Biochemist: This site on an aldehyde-activating protein from Pseudomonadota mixes exposed hydrophobic side chains with polar and charged ones. How can a 74-residue minibinder cover the greasy parts while satisfying their neighbours?

Target: MQGSCLCGAVRYEADRIQYIQLCHCRTCQKAQGAPYIAGGAVLRSDFRWLSGEHLLSAYESSPGKYRRFCSVCGTPIMSDRESLPHIALRVTTLDEDPGLRPSYHIWTQDDCPWTASSSDLPQHTQWPPEKQT

Starting binder: GSNMTPMQLLFFIMDNLPDADLRELEALYQQFRRERRAQGGDDEEEVTEEFAEQILERARQNPRRRAILERALQ

Predicted complex (target, then binder):
Amino acid sequence: MQGSCLCGAVRYEADRIQYIQLCHCRTCQKAQGAPYIAGGAVLRSDFRWLSGEHLLSAYESSPGKYRRFCSVCGTPIMSDRESLPHIALRVTTLDEDPGLRPSYHIWTQDDCPWTASSSDLPQHTQWPPEKQT
Amino acid sequence: GSNMTPMQLLFFIMDNLPDADLRELEALYQQFRRERRAQGGDDEEEVTEEFAEQILERARQNPRRRAILERALQ
């Protein structure tokens, strides 16, 4: 299955995802600009860049651990500790359904209080109705 | 989660450890790769379910590493 960044310049292929987890930690929130991330464990031998690898930039968030993103559009692609046999793929960048669903929420103690969702918020399938008349 | 395969379990543990504990398992993984390479294996040998199981089994043989695995699964 293939994936890409927002602008399409970086493209990849992942043969298999071992599991998906939803990480709410503060580092993931900052790195993604989101309340949590959907990370998929992918073996390095199951992952390859198809195009645009030279456009990737990286931030070393801890020694030997890199958060790799498209330098053109800023889309985060993966967390990558190069000494390990797997990467953590941002599965929302996939262009195809991987056939898996998230197994766990982790680090929910770090939930951002001003974005923590409530199930009683109004829900709209598209833009909310215009509030005029 | 349901039952995890050895590879899924290894990756889950590695993803969910503090950095200090992760370095211990990282060192074991790299040692295991060096041993395989010395016995005629390829540098880029694919991690298989059997390979992951062997890493987990060796980690359990060392009391400090076994404790790390147990903490990650709690």

Structural biologist: The structures and outcomes we can learn from are all computed, not measured. Each trial edits the template, meaning the best design so far.

Biochemist: Take Glu26Gly + Thr48Val. Binder Glu26 hydrogen-bonds to target Ser83 and lies against Leu84; Thr48 has no lasting contact.

Structural biologist: Predicted binding is stronger, so this becomes the template. Gly26 only grazes those residues, while Val48 meets target Leu43 and Pro85. Added hydrophobic contact may outweigh the lost bond.

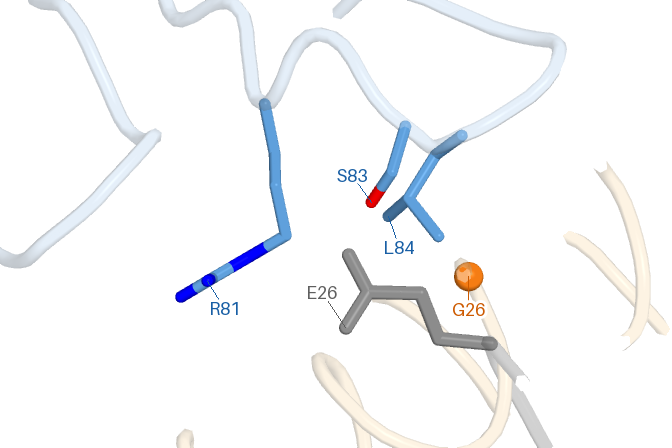
Glu26Gly, with the old residue gray, the new orange, and target Arg81, Ser83 and Leu84 blue. Each close-up shows one of several predicted models, with close polar atoms joined by dashes; only those that persist from model to model count as bonds in the text.

Biochemist: What about Phe11Ile + Met14Val? In helix 1, Phe11 touches target Gln18, Tyr19, Ala41, Leu43, Pro85 and His86; Met14 covers Leu84 through His86.

Structural biologist: The variant is predicted to bind far more weakly, and no reliable placement emerges. Shorter, beta-branched side chains may underfill the patch or destabilize the helix.

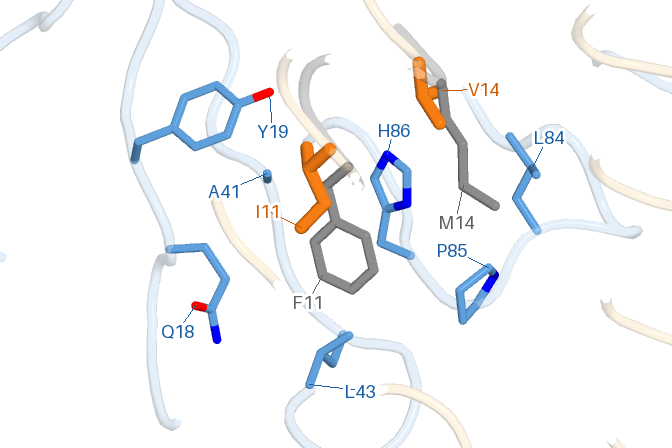
Phe11Ile + Met14Val beside target Tyr19, Leu43, Leu84 and His86.

Biochemist: And Met7Leu + Gly26Glu? Met7 now rests on target Leu43, and Gly26 skims Ser83 and Leu84.

Structural biologist: Predicted binding weakens, and the binding geometry is uncertain. Restored glutamate might crowd that target loop, but either edit could be responsible.

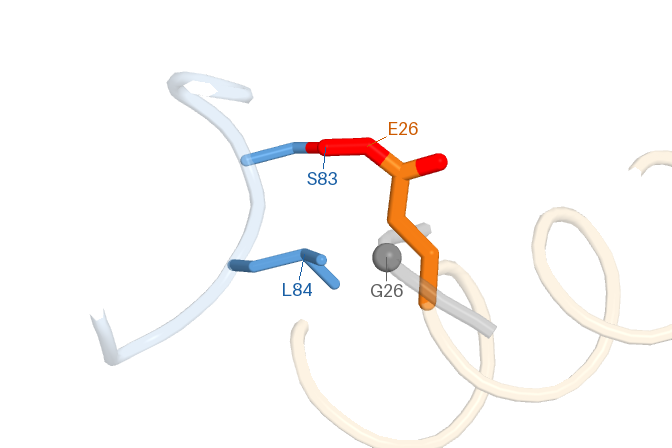
Gly26Glu opposite target Ser83 and Leu84.

Biochemist: Met4Ile + Phe11Ser? Met4, in a loop, contacts target Tyr104, while Phe11 spans the patch around Leu43.

Structural biologist: Much weaker binding is predicted, without a dependable arrangement. Small, polar serine probably leaves that patch uncovered, although its effect isn't isolated.

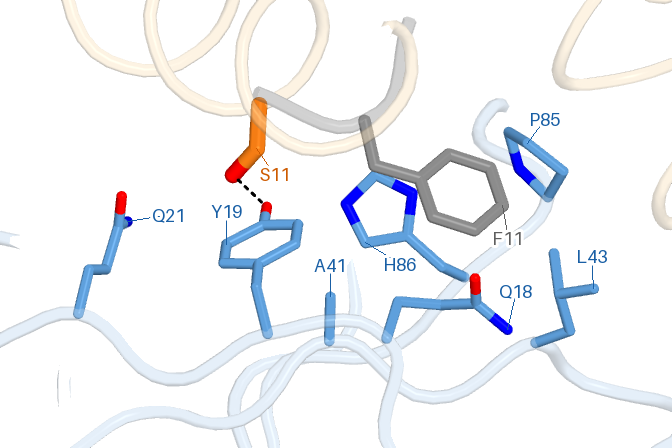
Phe11Ser among target Tyr19, Ala41, Leu43 and His86.

Biochemist: What does Arg71Met do? Arg71, in helix 4, has no persistent target partner.

Structural biologist: This design is predicted to bind more tightly and becomes the template. Met71 has no steady partner either, so contacts don't explain the gain.

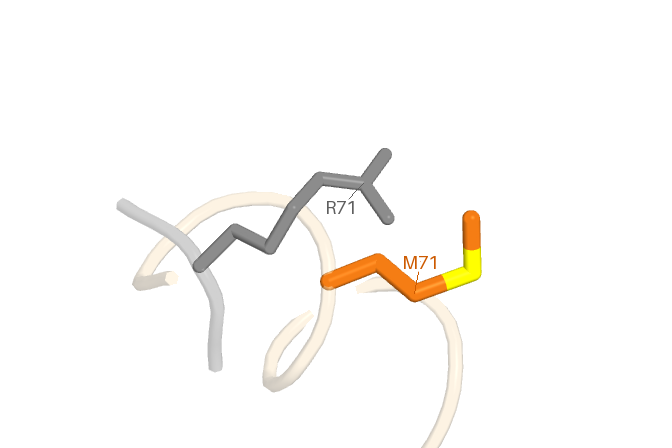
Arg71Met, with no target residue near enough to draw.

Biochemist: Met14Gln + Glu44Ser? Met14 covers target Leu84, Pro85 and His86; Glu44, in helix 3, brushes Ser45.

Structural biologist: Predicted binding is far weaker, and the new contacts are uncertain. Glutamine is roughly methionine's size, suggesting that hydrophobicity matters here, though Ser44 could contribute.

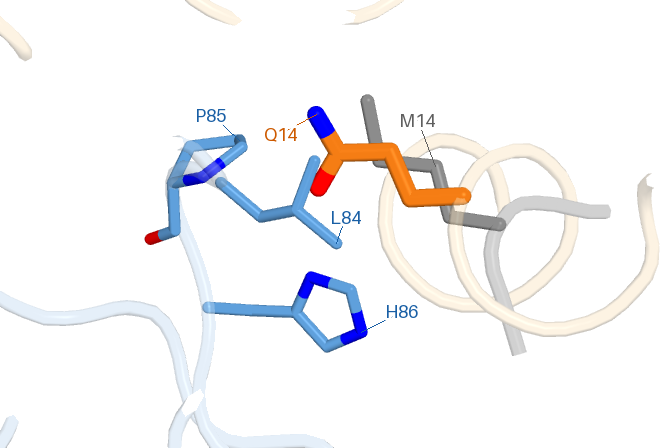
Met14Gln, overlaid on the earlier design's pose, with target Leu84, Pro85 and His86.

Biochemist: How about Met4Glu + Glu44Asp, at the contacts with target Tyr104 and, faintly, Ser45?

Structural biologist: It is predicted to bind much more weakly, with no trustworthy placement. A carboxylate may suit the aromatic neighbour poorly, or aspartate may unsettle helix 3.

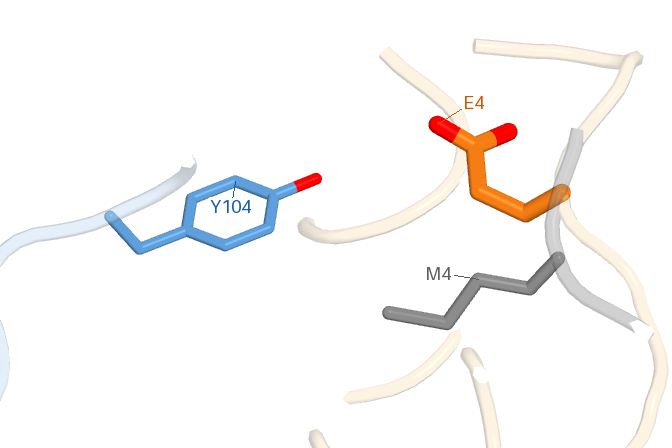
Met4Glu near target Tyr104.

Biochemist: Consider Met7Ile + Leu22Ala. Met7 now just brushes target Gln18 and Leu43; Leu22, in helix 2, leans on Arg81.

Structural biologist: Together they strengthen predicted binding, and both are kept. Ile7 grazes target Gln18, and Ala22 still meets Arg81. Binder Asp15 settles against target His86, and Ala72's backbone hydrogen-bonds to target Tyr104. Alanine may allow closer seating, although binder Arg23 now approaches the similarly charged Arg81.

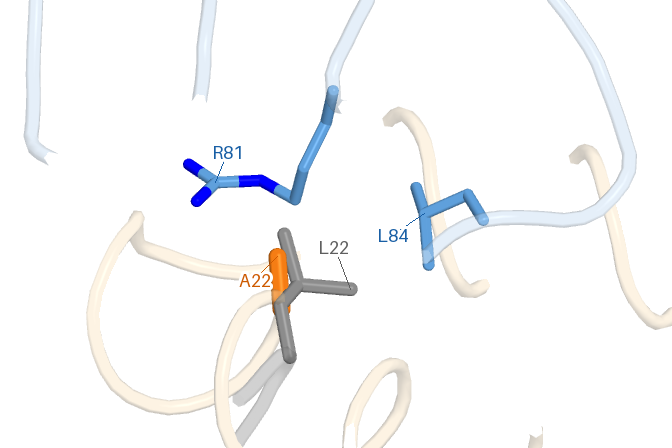
Leu22Ala beside target Arg81 and Leu84.

Biochemist: Then Ala22Leu + Ile68Val? Ala22 touches target Arg81; Ile68, in helix 4, lacks a regular partner.

Structural biologist: Predicted binding is weaker. Leu22 still meets Arg81, and binder Glu44 gains contact with target Ser45, but the contacts just acquired disappear. That supports the seating idea, without excluding an effect of Val68.

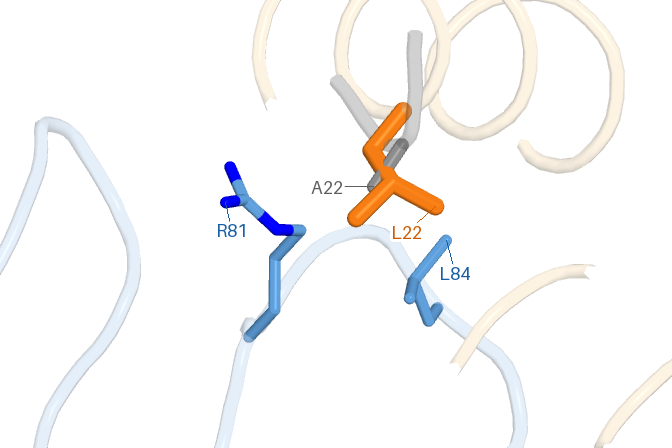
Ala22Leu beside target Arg81 and Leu84.

Biochemist: What of Ile7Val alone? Ile7 only grazes target Gln18.

Structural biologist: The design is predicted to bind far more weakly. Valine grazes Gln18 too, so the contacts don't reveal why one carbon matters so much.

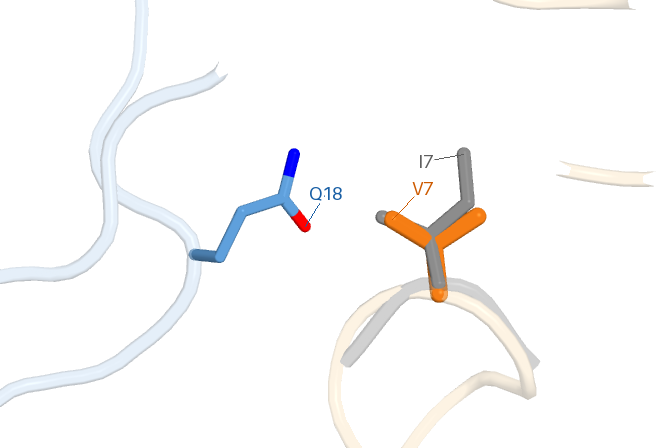
Ile7Val next to target Gln18.

Biochemist: Ile7Thr + Phe12Trp? Ile7 has that light contact, while Phe12 lies against target Tyr19 and Tyr104, its backbone hydrogen-bonding to Tyr19.

Structural biologist: Predicted binding becomes much weaker. Trp12 keeps the backbone bond and adds a hydrogen bond to Tyr104, but stops packing against Tyr19. Thr7 disengages, and binder Phe11 loses target Leu43. The lost packing plausibly outweighs the new bond.

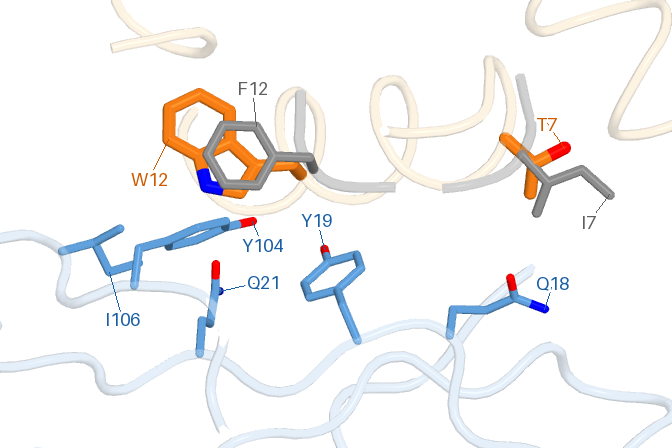
Ile7Thr + Phe12Trp with target Gln18, Tyr19 and Tyr104.

Biochemist: And Phe11Leu + Asp42Thr? Phe11 occupies the patch around target Leu43; Asp42, in a loop, makes no sustained contact.

Structural biologist: Tighter binding is predicted, and both enter the template. Leu11 retains target Gln18, Ala41, Leu43, His86 and a backbone hydrogen bond to Tyr19, but no longer packs against Tyr19 or Pro85. Thr42 stays unengaged, and binder Glu45 nears the target's acidic Asp46. Leucine may supply enough hydrophobic bulk while favoring the helix, though the edits aren't separated.

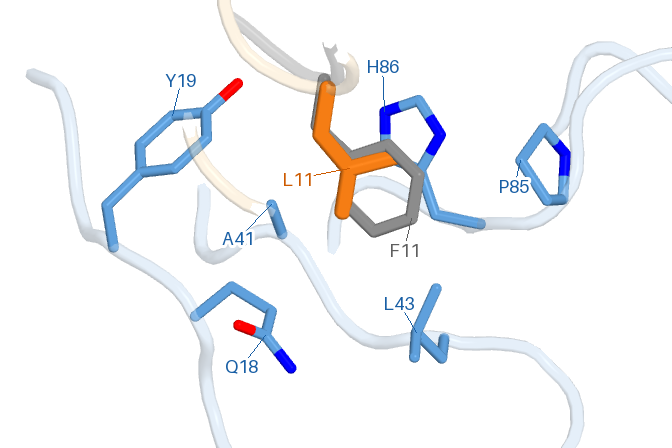
Phe11Leu among target Gln18, Ala41, Leu43 and His86.

Biochemist: Gln8Asp + Leu11Thr + Gln30His? Leu11 fills that patch; Gln8 and Gln30 hydrogen-bond to the target backbone at Gln18 and Ser83, respectively.

Structural biologist: Predicted binding is far weaker, and the complex is poorly defined. Losing hydrophobic bulk or either bond could explain it.

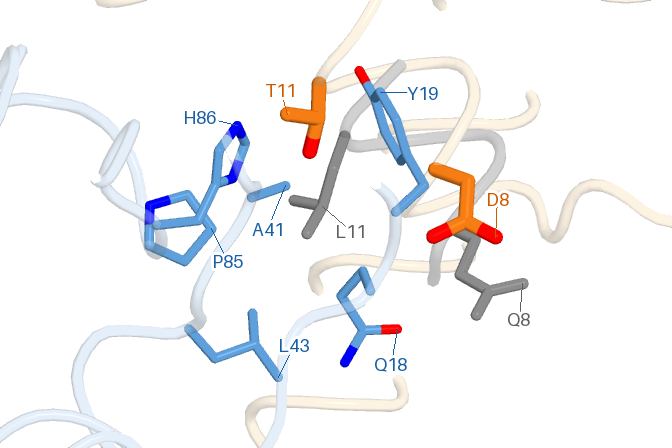
Gln8Asp + Leu11Thr near target Gln18, Tyr19 and Leu43.

Biochemist: How does Ala22Ser + Tyr29Arg fare? Ala22 meets target Arg81, and Tyr29 covers Leu84 and Pro85.

Structural biologist: It is predicted to bind much more weakly, with no clear arrangement. Arginine may cover that nonpolar surface poorly, and serine is less helix-friendly than alanine.

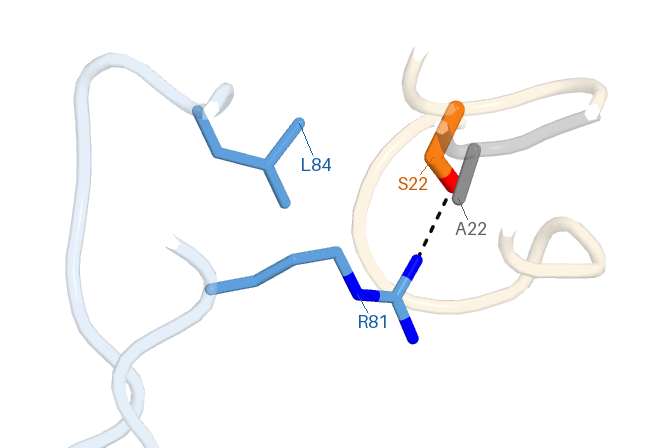
Ala22Ser beside target Arg81 and Leu84.

Biochemist: Met4Leu + Gly26Ala + Ala72Gly? Met4 now skims target Tyr104, which bonds to Ala72's backbone; Gly26 brushes target Ser83 and Leu84.

Structural biologist: Predicted binding weakens sharply. Leu4 and Gly72 lose Tyr104, while Ala26 presses against Ser83 and Leu84. Binder Tyr29 loses Leu84, and binder Asn16 its hydrogen bond to target Gln21. The added methyl may shift helix 2, or glycine may loosen helix 4.

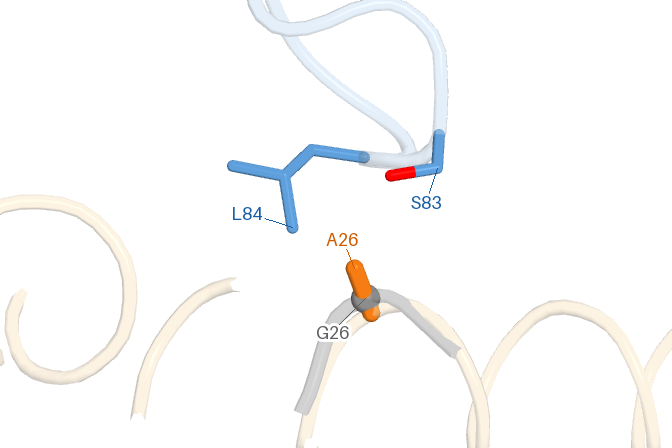
Gly26Ala opposite target Ser83 and Leu84.

Biochemist: What about Met4Lys + Asp19Pro + Arg23Asn? Met4 skims target Tyr104. Asp19 hydrogen-bonds to target Ser62 and forms a salt bridge with Arg81, which binder Arg23 also approaches.

Structural biologist: Predicted binding is stronger, and all three are kept. Lys4 still skims Tyr104, Pro19 rests on Ser62, and Asn23 hydrogen-bonds to target Arg81 and Pro63's backbone. Binder Ile7 sits more firmly against target Gln18. Replacing repulsion with hydrogen bonds may repay the lost salt bridge.

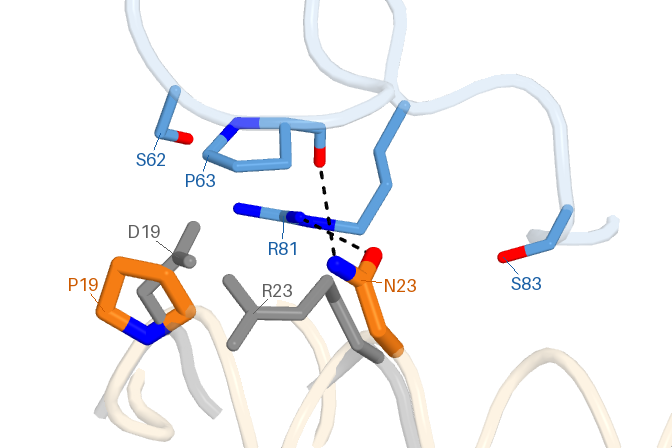
Asp19Pro + Arg23Asn with target Ser62, Pro63 and Arg81.

Biochemist: Which design is best overall?

Structural biologist: That one, predicted to bind far more tightly than the start, with a confidently modelled interface. It carries Met4Lys + Met7Ile + Phe11Leu + Asp19Pro + Leu22Ala + Arg23Asn + Glu26Gly + Asp42Thr + Thr48Val + Arg71Met.

Its sequence: GSNKTPIQLLLFIMDNLPPADANELGALYQQFRRERRAQGGTDEEEVVEEFAEQILERARQNPRRRAILEMALQ

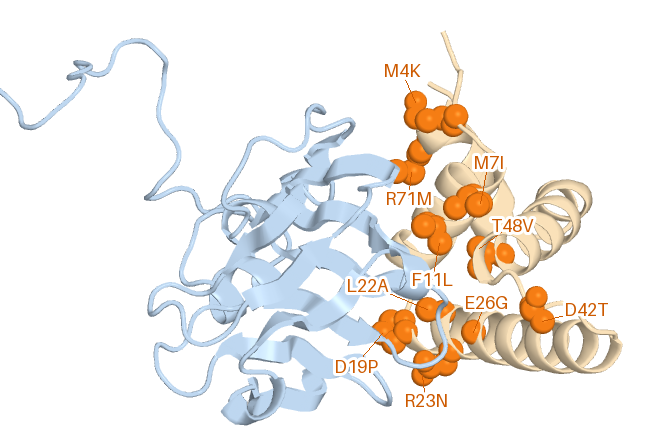
The whole complex, with the target pale blue, the binder pale orange and changed side chains as orange spheres.

Biochemist: So what does this target want?

Structural biologist: The predictions favor hydrophobic cover over target Leu43 and Leu84 through His86, supplied by binder Leu11, Met14, Tyr29 and Val48, with Phe12 against target Tyr19 and Tyr104. Around that, binder Gln8, Asp15, Asn23 and Gln30 provide hydrogen bonds. They also favor isoleucine over valine at binder position 7, small residues at 22 and 26, and a neutral hydrogen-bonding side chain at 23. They argue against polar or beta-branched replacements at 11 and 14, tryptophan at 12 and arginine at 29. Apart from the isoleucine preference, these lessons rest on combined edits or modelled contacts, so each is tentative.